Substitutions in a minibinder against the co-chaperone HscB

Target, an HscB homolog from Gammaproteobacteria: MQIDLAANYFELFSLPIRFEVDLDKLASRYRSLQTESHPDRFANADAQTRRRSVQFAALINEANETLKVPLKRGFYLLKLRGLDDSNDARTTSDTEFLMQQMEYRERLEEIPNAADPLASADGLREDIVAENTRLFKSFEKEYIADNNNAAQECLMKLQFYNRLLSQLDDTEARLEDELL

Starting design, a 93-residue minibinder: NEELRLLLFLLIRLFMRLFRLFKEYFAVAAKLADDDDDDPDNEKKKKKLKKLEEEIEDVKEFLEIAFKALIKAFKQLRGDDDDDDDDRRRRRR

The predicted pose of the binder on its target:
Amino acid sequence: MQIDLAANYFELFSLPIRFEVDLDKLASRYRSLQTESHPDRFANADAQTRRRSVQFAALINEANETLKVPLKRGFYLLKLRGLDDSNDARTTSDTEFLMQQMEYRERLEEIPNAADPLASADGLREDIVAENTRLFKSFEKEYIADNNNAAQECLMKLQFYNRLLSQLDDTEARLEDELL
Amino acid sequence: NEELRLLLFLLIRLFMRLFRLFKEYFAVAAKLADDDDDDPDNEKKKKKLKKLEEEIEDVKEFLEIAFKALIKAFKQLRGDDDDDDDDRRRRRR
């Protein structure tokens, strides 16, 4: 099996190259490919065949993880168009976005001091999820319109909101531990 | 000019947050260093230090982006941001 064919991750799973993905079909194709190509099935094959089976198993695992997660999928779609996800691509001059990010981080820092910390965390989470929903819709719109730099900026902003969500999860976990 | 003021205030707020995170980090680290090895809270303190390290790194990345935005806004205000490499041509006339 040749792992350096021109096939991309969508083609590997027989999926259309677009942002919307049928996750049930992805999971089904992943399990099928994983079973058919598992290195244990080639343990008695020659060395070249065993190496290719390990490489292919690693490829289908990487492809599944990339297409399964919407943010990773979005960056991959832009990579197919020739855009890089380097540190330069992870910057913006959108001052309003930067100010909102600071405001949300300040709200997060004050959650333990709120009158009802868990309610305050729920409110912030709702606001961040709304921004995530809006940005994913904007990404898909810009991607379909071939506005690749604008689409990339949406993904960059999504990375920052996802970090806020991760920090919010940690804050909620700490609050729950203190109740014990 | 208003954008520059907002970005300067943003940077100040980010530095203040970074300072607060470092202060909390070292306070927890000092308590961990004073504890006996069998203190049952040591694992909680180690987890807190790791999470504070992650928050510090997030703020450092945010600072970098905000600083780059400030520099870009400053260059645009001076009127030579689009021609930084072309300034030599204008001076040669």

The target site had a nonpolar centre (L98, M99, M102, F160), bordered by basic R105 and R163 and acidic E106, E109 and D170. The binder's first helix lay against T95, M102 and their neighbours, while its second also reached F160 through D170. Below, residues numbered 90 or higher belong to the target, and the rest to the binder. All structures and binding outcomes were computed predictions, not measurements. Each round modified the best design so far, called the template.

Round 1 introduced R17→L/K48→R/I65→M, and the predicted interface was better than that of the starting design. On the first helix, L17 gave up a salt bridge to target E109 and lay against M102 and R105. On the second, R48 met R174 despite their like charges, and the longer, flexible M65 added T92, L98 and M156 to the isoleucine's contacts with T91 and F160. Broader packing may have helped, although no substitution was tested alone. This variant became the template.

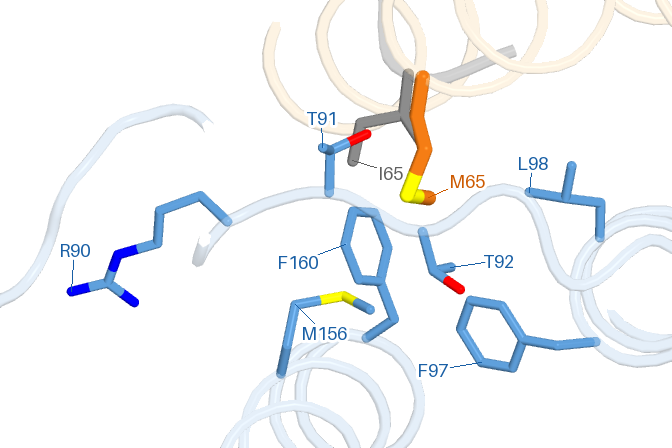
I65→M among target T91, T92, L98, M156 and F160, with the old side chain gray, the new one orange and target residues blue. Each close-up shows one of several predicted models, with close polar atoms joined by dashes; the text goes by what most predictions agree on, which may be fewer bonds.

Round 2 compared E3→H/R20→D/D58→E with the template, and the template was by far the better predicted binder. H3 lost the hydrogen bond to target T95, and the charge reversal at position 20 removed the salt bridge to E109. D58 had paired with both R105 and R163, whereas the longer glutamate kept only the R105 bridge.

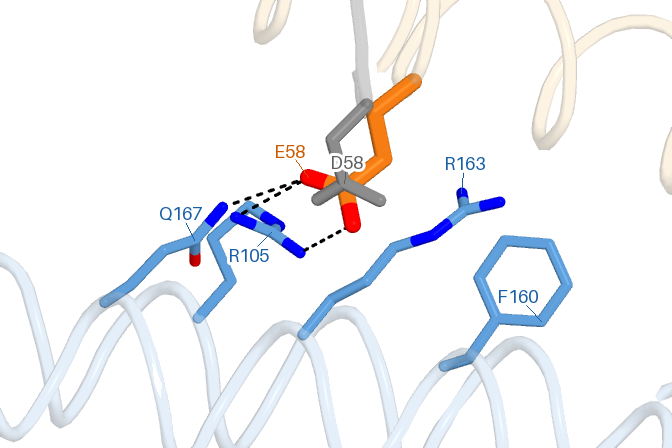
D58→E near target R105, R163 and Q167.

In round 3, R13→L/R48→D/K51→Y was expected to weaken the complex greatly. L13 lost the salt bridge to target E106 and only grazed M102, while Y51 lost the bridge to D170. D48 formed a new pair with R174, which apparently could not compensate.

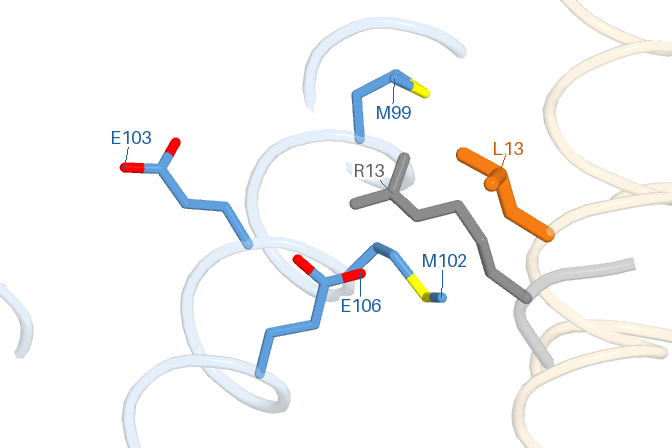
R13→L near target M102 and E106.

According to the model, D58→P/K72→S in round 4 likely diminished binding. P58 still touched target R163 but formed neither salt bridge, and S72 dropped a hydrogen bond to S93. Proline lacks a backbone amide hydrogen, so it may also have strained the second helix.

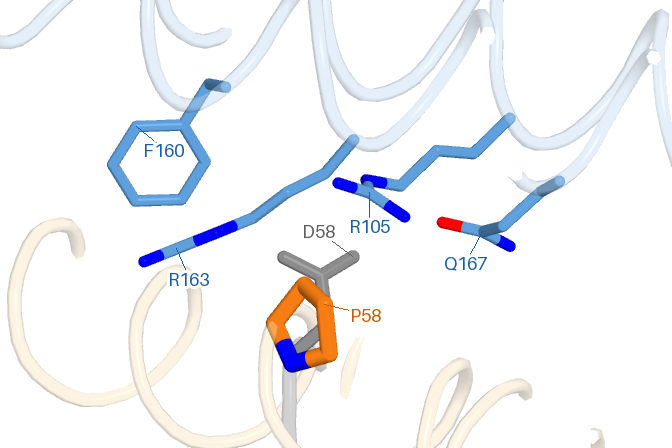
D58→P beside target R105, R163 and Q167.

Predicted affinity decreased after R13→H/R20→L/K51→Y in round 5. H13 reached target E106 with a hydrogen bond in place of a salt bridge, and L20 lost contact with E109. Y51 rested against Q167 and D170 and hydrogen-bonded to T171. These contacts seemed a poor exchange for charge pairing with the target's acidic residues.

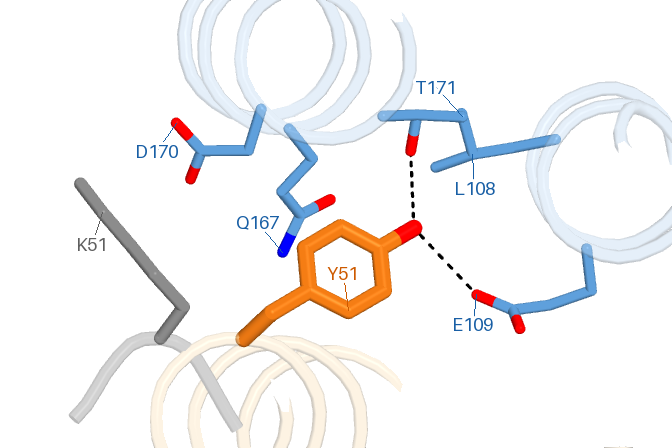
K51→Y near target Q167, D170 and T171.

Round 6 examined R20→Q/K51→F/D58→S, and the prediction was sharply reduced binding. Q20 no longer engaged target E109, and F51 lay across S166, Q167 and D170 with no charge to offer. S58 made a hydrogen bond to R105 where aspartate had bridged both arginines. Each substitution removed charge pairing, so any could have contributed.

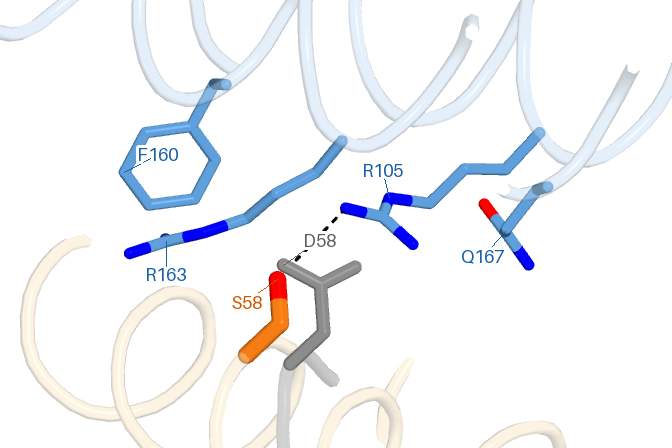
D58→S beside target R105, R163 and Q167.

In round 7, R13→K/A69→P gave a worse predicted interface than the template. K13 preserved both the contact with target M102 and the salt bridge to E106. P69 left S93 and only brushed T92 and L98, and nearby K72 lost its hydrogen bond to S93. A proline within the helix was the more plausible cause, though it was not isolated.

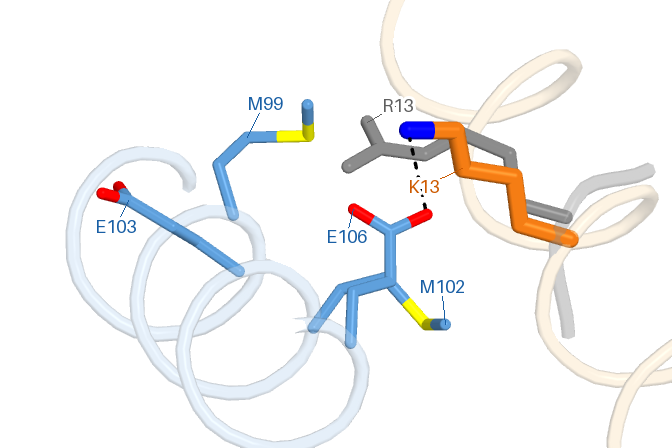
R13→K near target M102 and E106.

Between the template and the R13→Y/D58→H variant of round 8, the template was the better predicted binder. Y13 spread over target M102, R105 and E106 and hydrogen-bonded to E109, but the E106 salt bridge was gone. H58 retained only its packing against R163. Binder L14 and L17 also lost contact with M102, so both charge pairing and nonpolar coverage may have suffered.

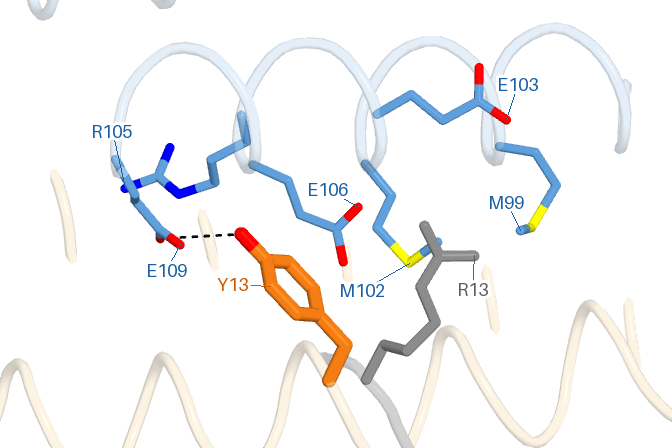
R13→Y among target M102, R105, E106 and E109.

In round 9, R48→Y/D58→E/F62→S was expected to give a much weaker complex. Y48 stayed against target R174, while E58 formed neither of the aspartate's salt bridges. F62 had covered L98, Q101, M102 and R105, whereas the small, polar serine only hydrogen-bonded to R105, probably leaving the centre underfilled.

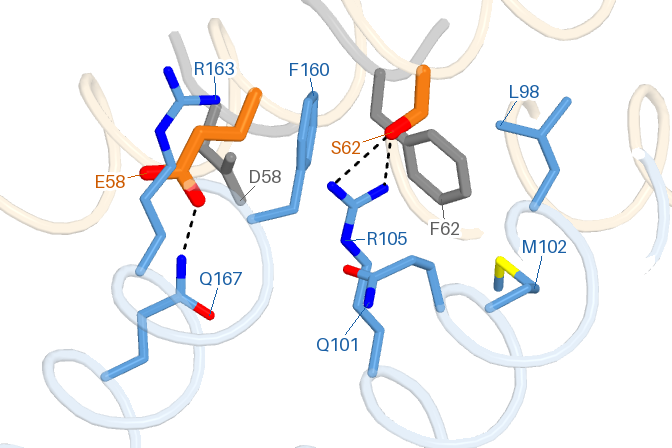
D58→E/F62→S with target L98, Q101, M102, R105 and R163.

The model indicated that E3→S/K51→R in round 10 likely had little effect on binding. R51 kept the lysine's packing and salt bridge with target D170, suggesting that either basic residue suited this position. S3 gave up the hydrogen bond to T95, which therefore appeared dispensable. The template was retained.

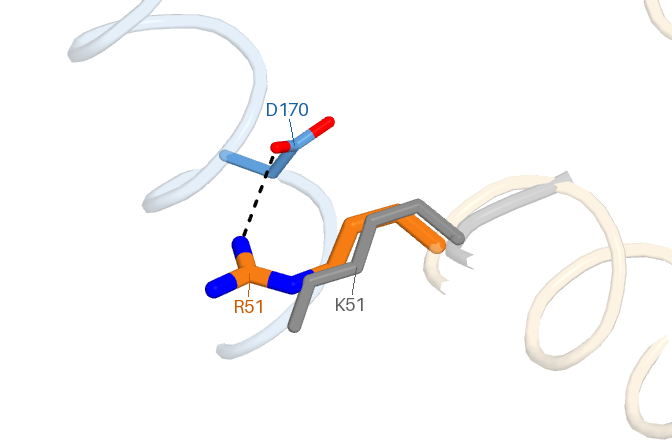
K51→R beside target D170.

Predicted affinity fell steeply after L10→M/K51→L in round 11. M10 touched target L98, M99 and M102, just as leucine had. L51 remained against D170 but could not pair with its charge. A nonpolar side chain beside a carboxylate was a plausible cost, although a poorer fit of methionine could not be excluded.

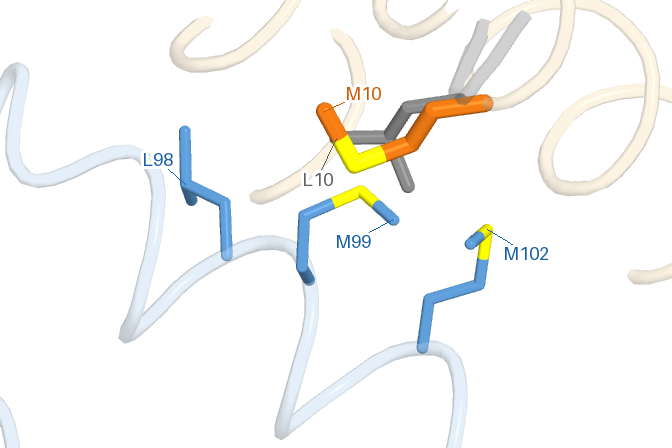
L10→M with target L98, M99 and M102.

Round 12 tested R13→M/K51→D, and the prediction was reduced binding. M13 preserved the contact with target M102 but lost the salt bridge to E106. D51 gained a bridge to R174 while placing its negative charge next to D170, where repulsion would be expected.

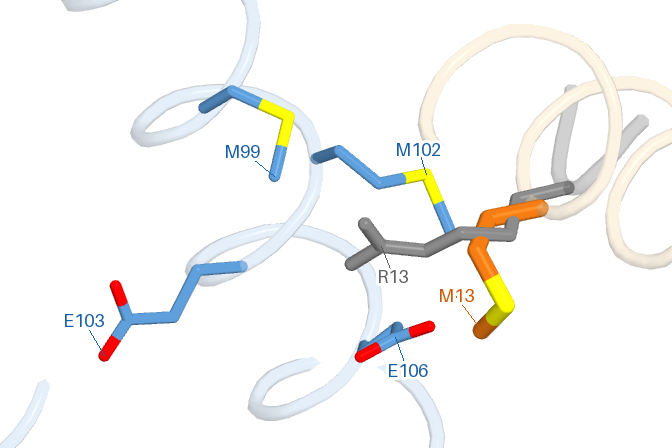
R13→M near target M102 and E106.

In round 13, E55→H/F62→L gave a better predicted interface than the template. E55 had touched only target Q167, while H55 also lay against R105 and hydrogen-bonded to it. L62 kept Q101 and R105, released L98 and M102, and reached F160. Elsewhere, R20 switched its salt bridge from E109 to E110, and D170 paired with R48 instead of K51. The gain could not be assigned to either substitution alone, and both entered the template.

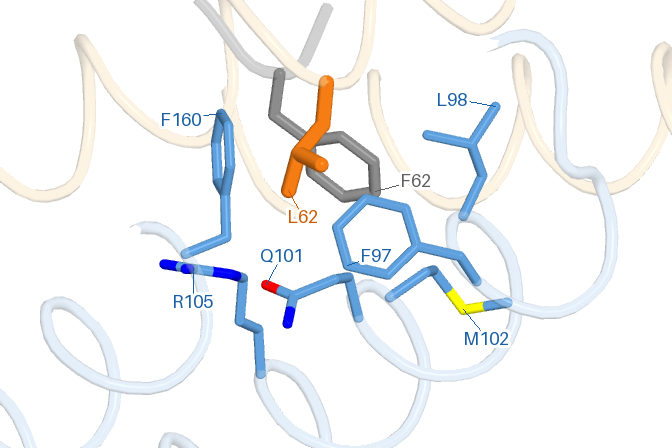
F62→L among target L98, Q101, M102, R105 and F160.

Round 14 set K51→Y/L62→R/A66→I against the new template, which was by far the better predicted binder. Y51 exchanged hydrogen bonds with target S166 and Q167 for one with T171, and I66 settled against L98. R62 hydrogen-bonded to Q101 but left R105, possibly through charge repulsion. The binder also shifted on the target, and R48 lost its bridge to D170.

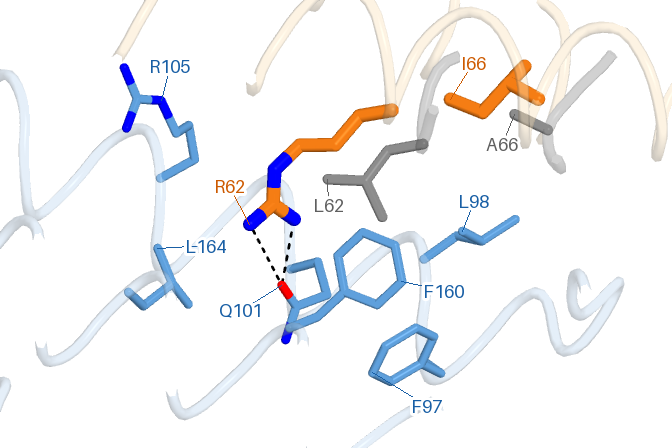
L62→R/A66→I near target L98, Q101, R105 and F160.

In round 15, L62→F/A69→T was expected to weaken the complex. The restored phenylalanine regained target L98 and M102, while T69 traded S93 for L98 and a hydrogen bond to the T92 backbone. These added contacts did not explain the decline, although losses along the first helix, including the bridge from R20 to E110, may have mattered.

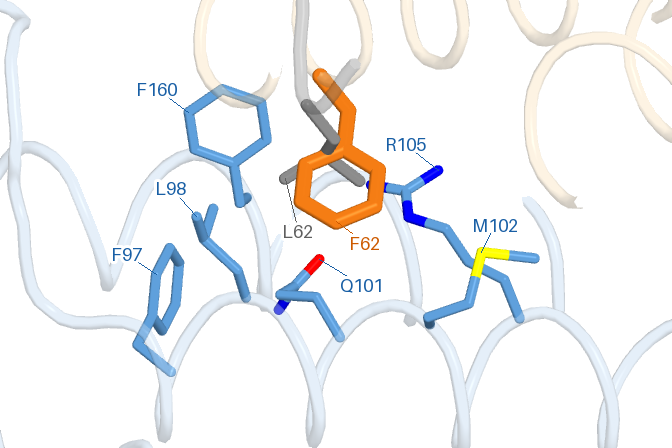
L62→F among target L98, Q101, M102, R105 and F160.

According to the model, L10→F/L62→H/M65→S in round 16 likely diminished binding severely. F10 lost target L98, and S65 lost T91 and F160. H62 hydrogen-bonded to R105 and the L98 backbone, and S65 to the T92 backbone. Such polar contacts probably could not replace nonpolar packing at the centre of the site.

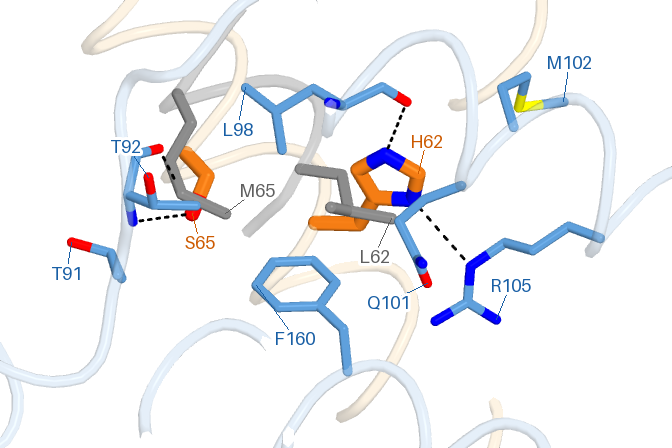
L62→H/M65→S with target T92, L98, R105 and F160.

Predicted affinity decreased after L6→G/R13→Y/L62→M in round 17. Position 6 had little contact with target M99 before or after, and M62 kept the leucine's partners. Y13 gained packing and hydrogen bonds with R105 and E109 but again lacked the E106 salt bridge. That loss, or glycine's tendency to loosen helices, may have been responsible.

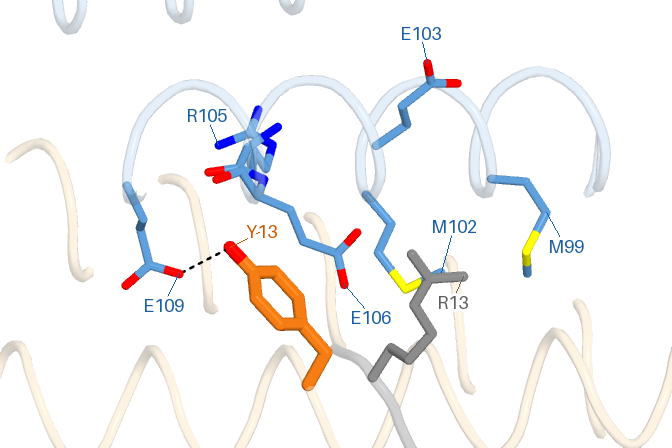
R13→Y near target M102, R105, E106 and E109.

Round 18 examined R13→M/R48→A/D58→E, and the prediction was greatly reduced binding. M13 lost the salt bridge to target E106, and A48 reached neither D170 nor R174. E58 paired with R105 but no longer with R163. Renewed bridges from R20 to E109 and from K51 to D170 apparently did not make up the difference.

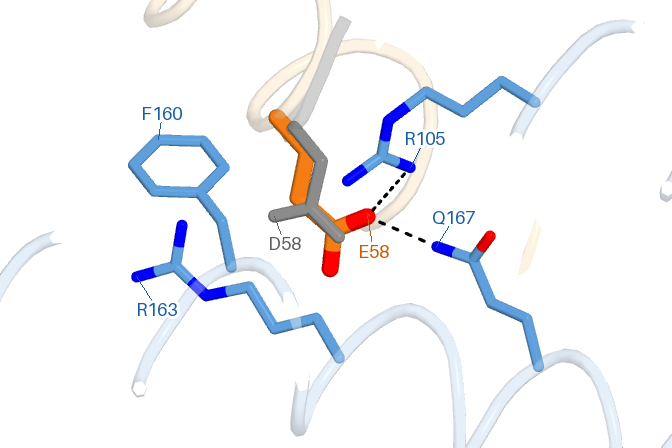
D58→E beside target R105, R163 and Q167.

The best design came from round 13. It carried R17→L/K48→R/E55→H/F62→L/I65→M, had a confidently modelled interface, and was predicted to bind far better than the starting design.

Final sequence: NEELRLLLFLLIRLFMLLFRLFKEYFAVAAKLADDDDDDPDNEKKKKRLKKLEEHIEDVKELLEMAFKALIKAFKQLRGDDDDDDDDRRRRRR

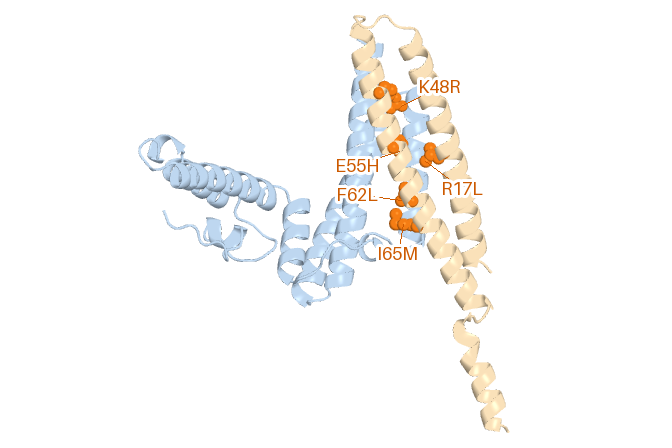
The final complex, with the target pale blue, the binder pale orange and side chains that differ from the start shown as orange spheres.

Overall, the predictions favored a nonpolar centre surrounded by complementary charges. Binder L10 and L14 covered the patch around target M102, while L62 and M65 met F160, and L17 and H55 lay against R105. At the edges, the favored residues were basic where they faced acids: R13 toward E106, R20 toward E109 or E110, and R48 and K51 toward D170. Aspartate was preferred at position 58, where no replacement, even glutamate, bridged both R105 and R163.

The predictions disfavored removing those charges, placing proline or glycine in the helices, or putting small polar or charged residues at the centre, as with serine at 62 or 65 and arginine at 62. Designs that traded a salt bridge for an aromatic ring at 13 or 51 also fared worse, even when the ring touched more of the target. Because every round combined substitutions, these preferences remain inferences from recurring patterns.